# Side-chain swaps at a nanobody interface with a KTSC domain-containing protein

The target is a KTSC domain-containing protein from Bacillaceae.

Target sequence: MTNRSDHVAGATINSVSYDEKTYTLYVKFDNNVTHIFHDIPSHIYVALSSQTVDDREQYYEEKLKGQFRSQIIDPNS

Starting nanobody, numbered sequentially along the chain: QVQLQESGGGLVQAGGSLRLSCAASGSISSIYFTDWDRQAPGKQRELVATILDSGSTKYADSVKGRFTISRDNAKNTVYLQMNSLKPEDTAVYYCNAGIRLSSGRLKFYWGQGTQVTVSS

All structures are predictions, and each binding outcome is computed from their interfaces rather than measured.

## The CDR1 and CDR2 contacts with target H43 and K63

Round 1 makes the swap D35E in CDR1 of the starting binder, the first incumbent, and is predicted to impair binding. Binder D35 lies against target H43, hydrogen bonds to it and forms a salt bridge with target K63. The variant has no reliable pose. Glutamate keeps the charge but adds a methylene group, which suggests that the reach of the carboxylate matters here. D35 stays.

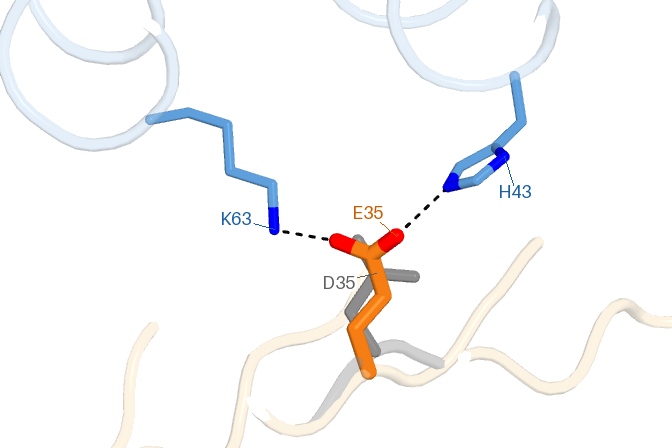
D35E is shown near target H43 and K63, with the old side chain in gray, the new one in orange and target residues in blue. These views use one predicted model apiece and draw its polar contacts as dashes; the discussion ignores those that don't recur across predictions.

Round 2 combines D35N with T50K in CDR2 and comes out far behind in the prediction. Asparagine is about the size of aspartate but has no charge to pair with target K63. Binder T50 rests against target H43, and lysine there would bring a long, positive side chain toward the same region. Either swap could explain why the variant cannot be placed with confidence, and neither is kept.

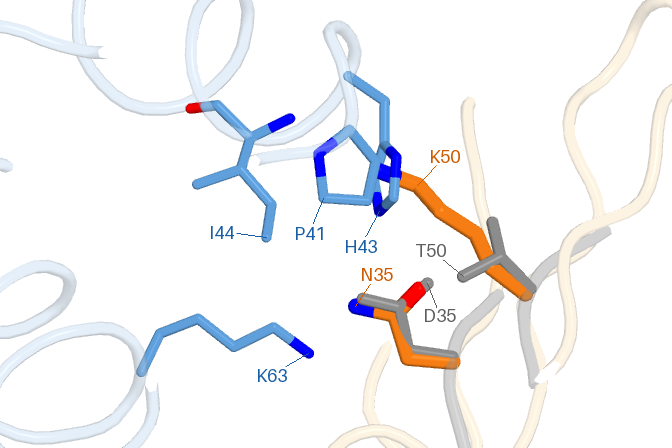
D35N and T50K are overlaid on the incumbent's pose beside target P41, H43, I44 and K63.

## The CDR3 contacts and their neighbors in CDR1 and CDR2

In round 3, F33T in CDR1 and F108S in CDR3 are together computed to be strongly unfavorable. In the incumbent, binder F33 covers target H43 and A47, while binder F108 meets target A47, Q51 and Y59. Small polar side chains probably leave much of this surface uncovered, although there is no dependable model of the variant to show it. Both phenylalanines remain.

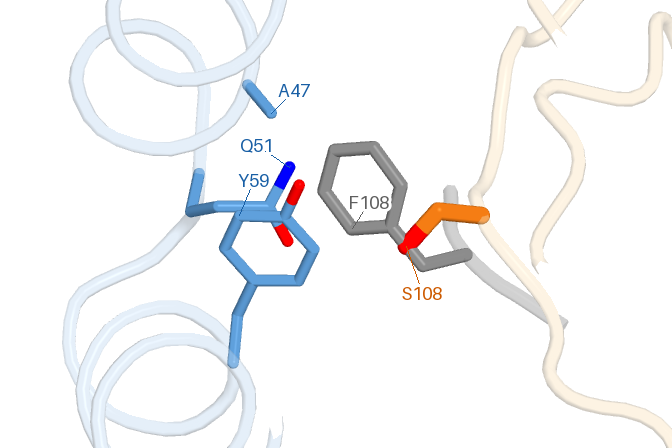
F108S is superimposed on the incumbent's pose with target A47, Q51 and Y59.

Round 4 pairs F33I with R105V in CDR3 and is predicted to diminish binding sharply. Binder R105 hydrogen bonds to target T52 and forms a salt bridge with target D55, neither of which a valine side chain can do. Isoleucine keeps binder position 33 hydrophobic but replaces the flat ring against target H43 with a branched shape. The pose becomes uncertain, and the pair is dropped with its effects unseparated.

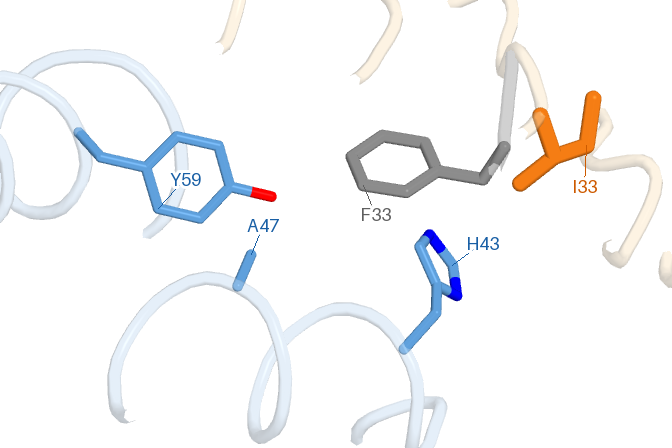
F33I is laid onto the incumbent's pose near target H43, A47 and Y59.

Round 5 tries F33I with L106T in CDR3, a combination predicted to be highly deleterious. Binder L106 hydrogen bonds to target Q51 through its backbone. Threonine could keep that bond in principle, but its branching close to the main chain may alter the loop. No convincing complex emerges, and the incumbent stands. F33I is a suspect shared with round 4, although neither round tests it alone.

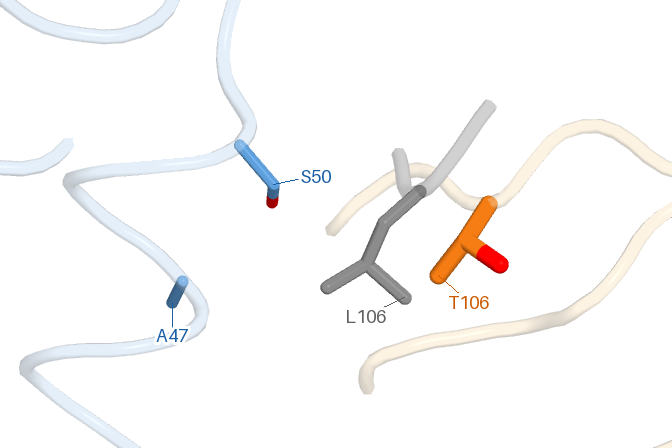
L106T appears on the incumbent's pose next to target A47 and S50.

With F33A and D35Y, round 6 comes out behind in the prediction. Alanine removes the ring that meets target H43 and A47, and tyrosine puts a bulky, neutral group where the binder's carboxylate pairs with target K63. The variant lacks a trustworthy pose and is discarded. The contacts do not explain why such drastic swaps cost less than the preceding pairs.

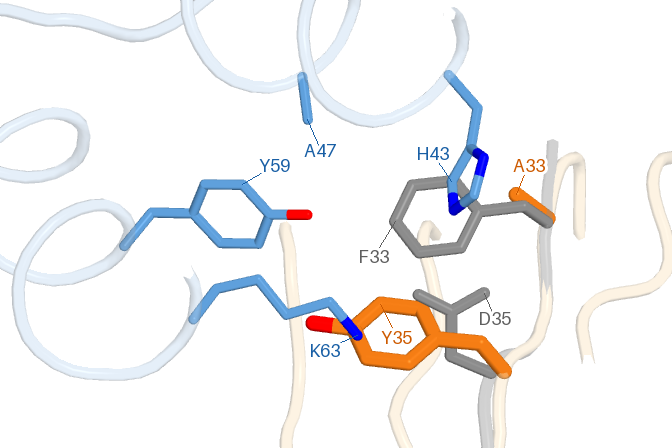
D35Y and F33A are overlaid on the incumbent's pose among target H43, A47, Y59 and K63.

Round 7 introduces T50R and the CDR3 swap N96V, which together are predicted to impair binding severely. Binder N96 hydrogen bonds to target K63, joining binder D35 and the framework residue D37 around that lysine. Valine offers no polar group in its place. Arginine may also be too long for the spot where binder T50 touches target H43. The variant's placement is unresolved, and both swaps are set aside.

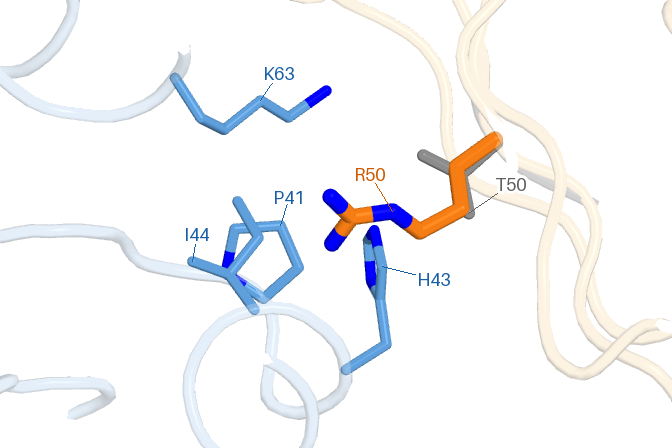
T50R is superimposed on the incumbent's pose with target P41, H43, I44 and K63.

In round 8, N96Y with L106W is computed to be very unfavorable. Tyrosine replaces the compact amide that bonds to target K63 and may crowd that polar site. Tryptophan adds a large ring system to the binder residue whose backbone bonds to target Q51. Without a reliable structure or a test of either swap alone, the loss cannot be assigned to one of them. The incumbent is unchanged.

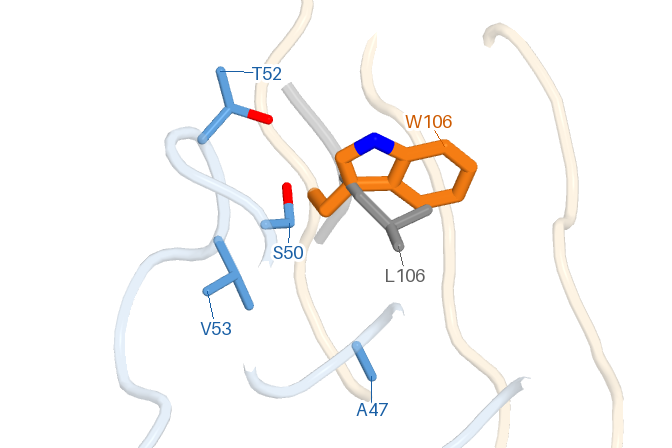
L106W is shown with target A47, S50, T52 and V53.

Round 9 makes the swaps F33L and F108Y and falls far behind in the prediction. Both are chemically conservative, yet the binder no longer has a well-defined position. Leucine may cover target H43 and A47 less well than a ring does, and the added hydroxyl at binder position 108 may fit poorly among target A47, Q51 and Y59. Neither swap is carried forward.

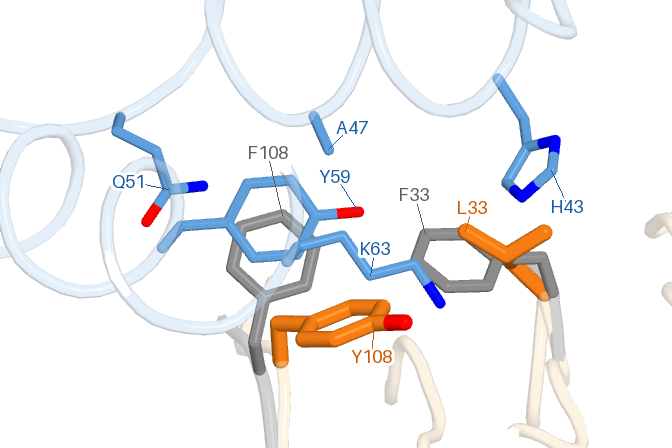
F108Y and F33L are laid onto the incumbent's pose near target H43, A47, Q51, Y59 and K63.

Round 10 tests F108G alone, and the swap is predicted to diminish binding greatly. Glycine removes the whole side chain that lies against target A47, Q51 and Y59, and no credible pose remains. This isolates binder F108 as an important residue. Lost packing is the likely cause, though glycine may also make CDR3 more flexible. F108 is retained.

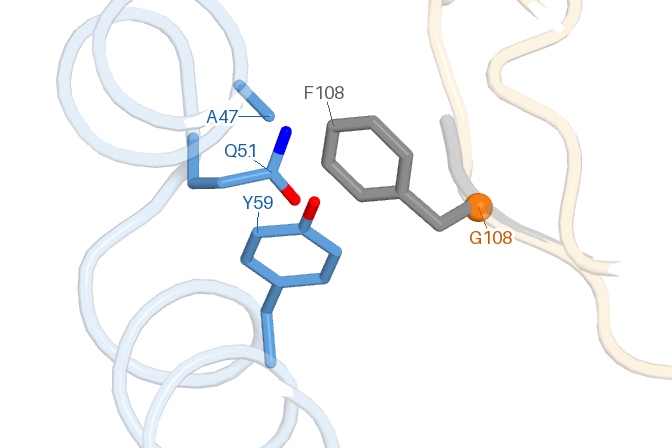
F108G appears on the incumbent's pose beside target A47, Q51 and Y59.

The swaps of round 11, D35H and R105T, are predicted to be strongly deleterious. Each removes the binder's side of a salt bridge, the former with target K63 and the latter with target D55. Histidine cannot supply a negative charge, and threonine is short and neutral. Weaker charge complementarity is a plausible reading, but the new contacts cannot be modelled with confidence. The starting design remains the incumbent.

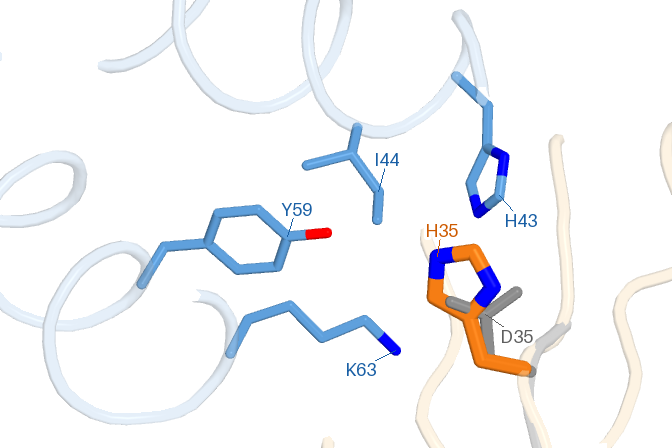
D35H is overlaid on the incumbent's pose with target H43, I44, Y59 and K63.

## The surface around target H43

Round 12 makes the single swap F33Y, which is predicted to improve binding. Binder F33 lies against target H43 and A47. Tyrosine keeps the contact with H43, gives up the one with A47 and gains a hydrogen bond to target Y59. The benefit plausibly comes from adding a polar group while preserving the aromatic ring, which every earlier replacement at this position removes. The Y33 variant becomes the incumbent.

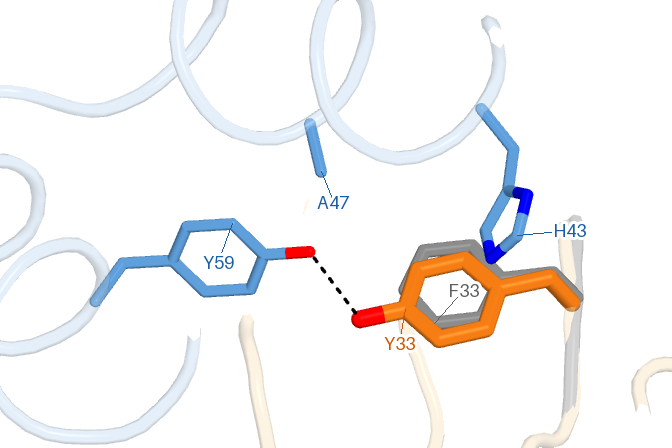
F33Y is shown with target H43, A47 and Y59.

Round 13 adds T50E and the CDR3 swap K107R to this incumbent and is computed to be markedly unfavorable. Binder T50 sits against target H43, whereas binder K107 only grazes target Q51 and D55. The variant has no dependable pose and is dropped. Long side chains of either charge at binder position 50 accompany large losses, which may reflect limited room, but each comes with a second swap.

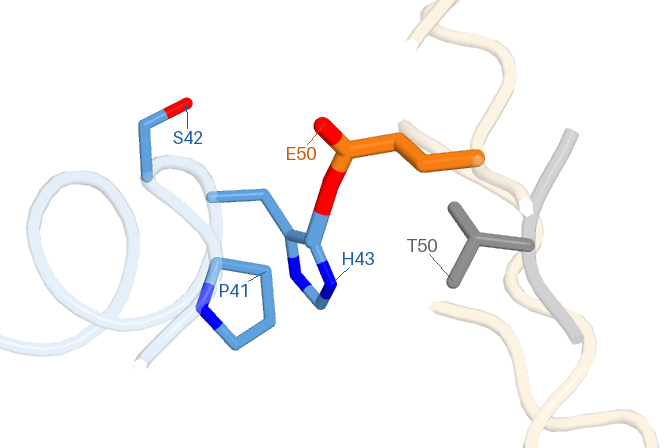
T50E is shown beside target P41, S42 and H43.

## CDR3 and the target loop from S50 to D54

In round 14, K58E in CDR2 together with L106F is predicted to boost binding. In the incumbent, binder L106 touches target V46 and A47 and bonds through its backbone to target Q51. Phenylalanine instead lies across target A47, S50 and Q51, without that bond. Binder K58 has only a marginal contact with target P41, and glutamate there makes no consistent contact.

Elsewhere, binder Y33 gains contact with target A47, binder D37 hydrogen bonds to target Q67, and the binder's framework R45 bonds to the backbone of target E62. Binder L47 loses its contact with target F68. The gain may reflect the new ring, the altered surface charge or this wider adjustment. Both swaps are carried forward.

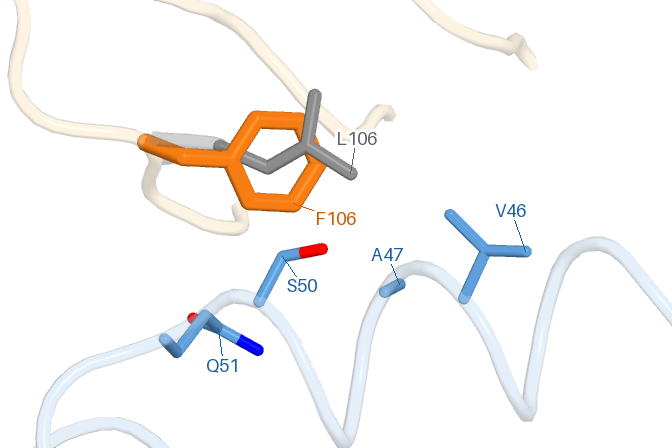
L106F is shown with target V46, A47, S50 and Q51.

Round 15 combines the reversion Y33F with F106K and comes out ahead in the prediction. Where binder F106 rests on target A47, S50 and Q51, lysine runs along target Q51, T52, V53 and D54. It hydrogen bonds to the backbone of target S50 and Q51 and forms a salt bridge with target D54, to which its own backbone also bonds. A long, flexible chain with a positive tip appears well suited to this loop's backbone groups and acidic residue.

Binder F33 now meets target H43 and V53, giving up the contact with target A47 and the bond to target Y59. Binder Y32 shifts from target H43 and V46 to T52. Binder R45 gains hydrogen bonds with the backbone of target K63 and with target Q67, while binder D37 loses its bond to Q67. The contacts point to the lysine, but neither swap is isolated. Both enter the incumbent.

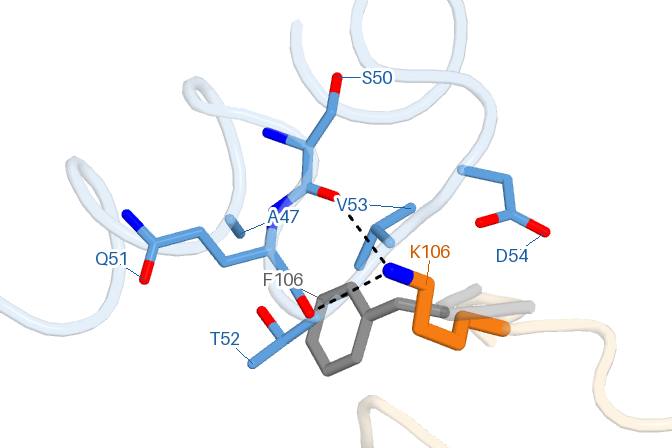
F106K is shown with target A47, S50, Q51, T52, V53 and D54.

## The CDR1 and CDR3 contacts near target D54 and K63

Round 16 applies Y32L and D35F, both in CDR1, and is predicted to be highly deleterious. Leucine replaces the ring that rests on target T52. Phenylalanine can reproduce neither the hydrogen bond from binder D35 to target H43 nor its salt bridge with target K63, and probably puts nonpolar bulk beside a charged group. The complex cannot be modelled reliably, and the incumbent stands.

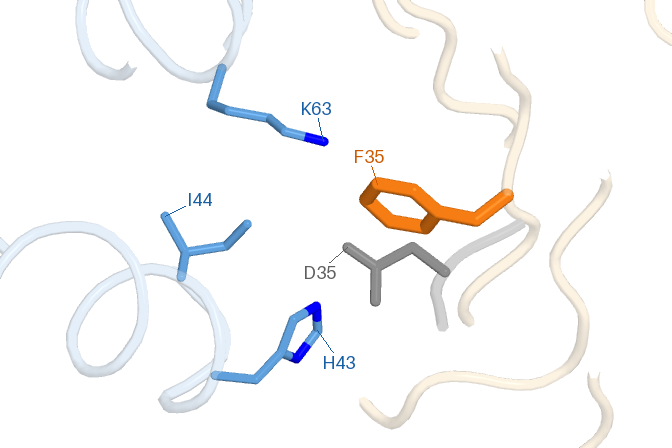
D35F is shown near target H43, I44 and K63.

In round 17, D35A and R105S are predicted to impair binding severely. Binder R105 only brushes target D54 in this incumbent, whereas binder D35 still engages target H43 and K63. The missing carboxylate is therefore the likelier cause, although serine could affect the shape of CDR3. Crowding is an unlikely explanation with side chains this small. The variant's pose is uncertain, and neither swap is kept.

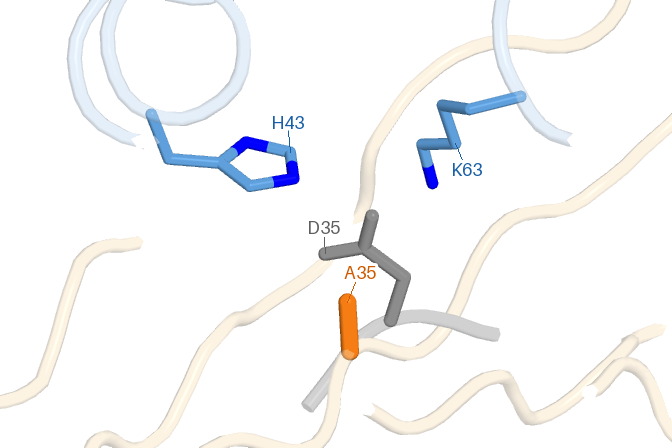
D35A is shown with target H43 and K63.

Round 18 pairs N96V with K106Y and lands far behind in the prediction. As in round 7, valine removes the amide that bonds to target K63. Tyrosine lacks the charge with which binder K106 pairs with target D54. A ring at binder position 106 is accommodated in round 14, so lost polar contacts seem a better explanation than bulk alone. No trustworthy pose is available to confirm this, and the pair is discarded.

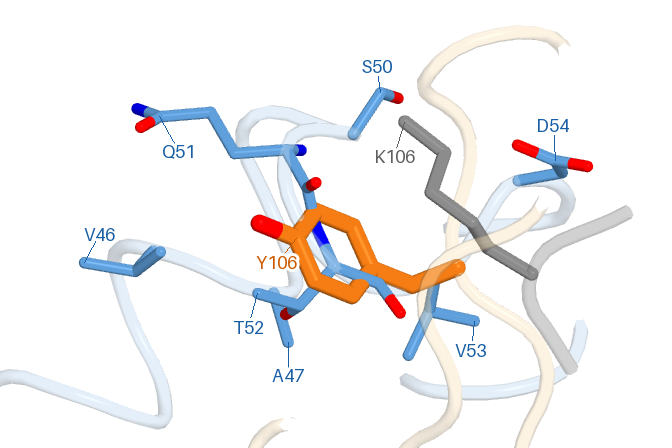
K106Y is overlaid on the incumbent's pose with target V46, A47 and S50 through D54.

Round 19 introduces D35Y and K106E, which are computed to be strongly unfavorable. The swaps remove the binder's charged partners for target K63 and D54. Glutamate may also repel target D54, and its carboxylate cannot donate hydrogen bonds to the backbone of target S50 and Q51. The variant has no well-defined placement, and the incumbent is retained.

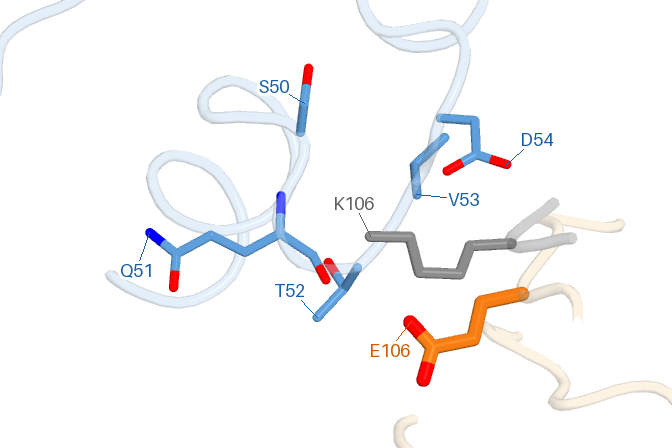
K106E is laid onto the incumbent's pose beside target S50, Q51, T52, V53 and D54.

## The interface as a whole

The best design is the one from round 15, which comes out far ahead of the start in the prediction and has a confidently modelled interface. It differs from the start only by K58E and L106K, since binder position 33 returns to phenylalanine.

Final nanobody: QVQLQESGGGLVQAGGSLRLSCAASGSISSIYFTDWDRQAPGKQRELVATILDSGSTEYADSVKGRFTISRDNAKNTVYLQMNSLKPEDTAVYYCNAGIRLSSGRKKFYWGQGTQVTVSS

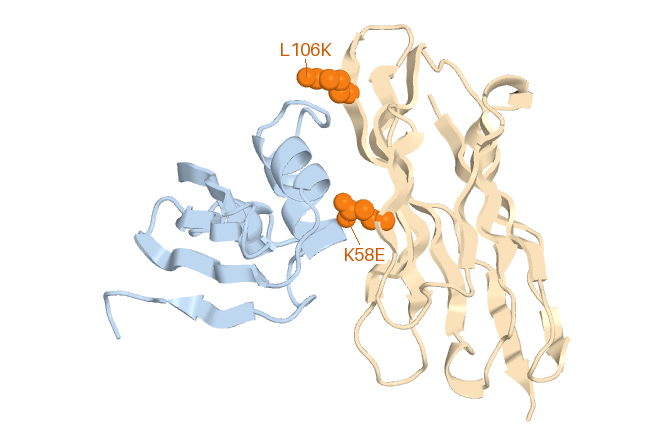
The final complex is shown with the target in pale blue, the binder in pale orange and the side chains that differ from the start as orange spheres.

The predictions favor a binder that surrounds target K63 with short acidic and polar side chains, here D35, D37 and N96. The evidence is clearest for binder D35, which also bonds to target H43 and for which even glutamate is a poorer substitute. At binder position 106, the favored design has a lysine that reaches the backbone of the target loop and pairs with target D54. Binder E58 has no stable contact, and its own contribution is unknown.

Around these charges, the predictions favor aromatic packing: phenylalanine at binder position 108 against target V53, Y59 and K63, and phenylalanine or tyrosine at binder position 33 against target H43. The binder's compact T50 and its L52 also meet H43, and its Y32 rests on target T52. The binder's framework residues Q44, R45, L47 and W110 extend the interface over target P41, E62, K63 and G66 through F68, although no round tests them.

The changes to avoid, by these predictions, are replacing binder D35 and stripping the ring from binder F108. Paired swaps also argue, less directly, against non-aromatic residues at binder position 33, long charged ones at 50, valine or tyrosine at 96, and an acidic residue at 106.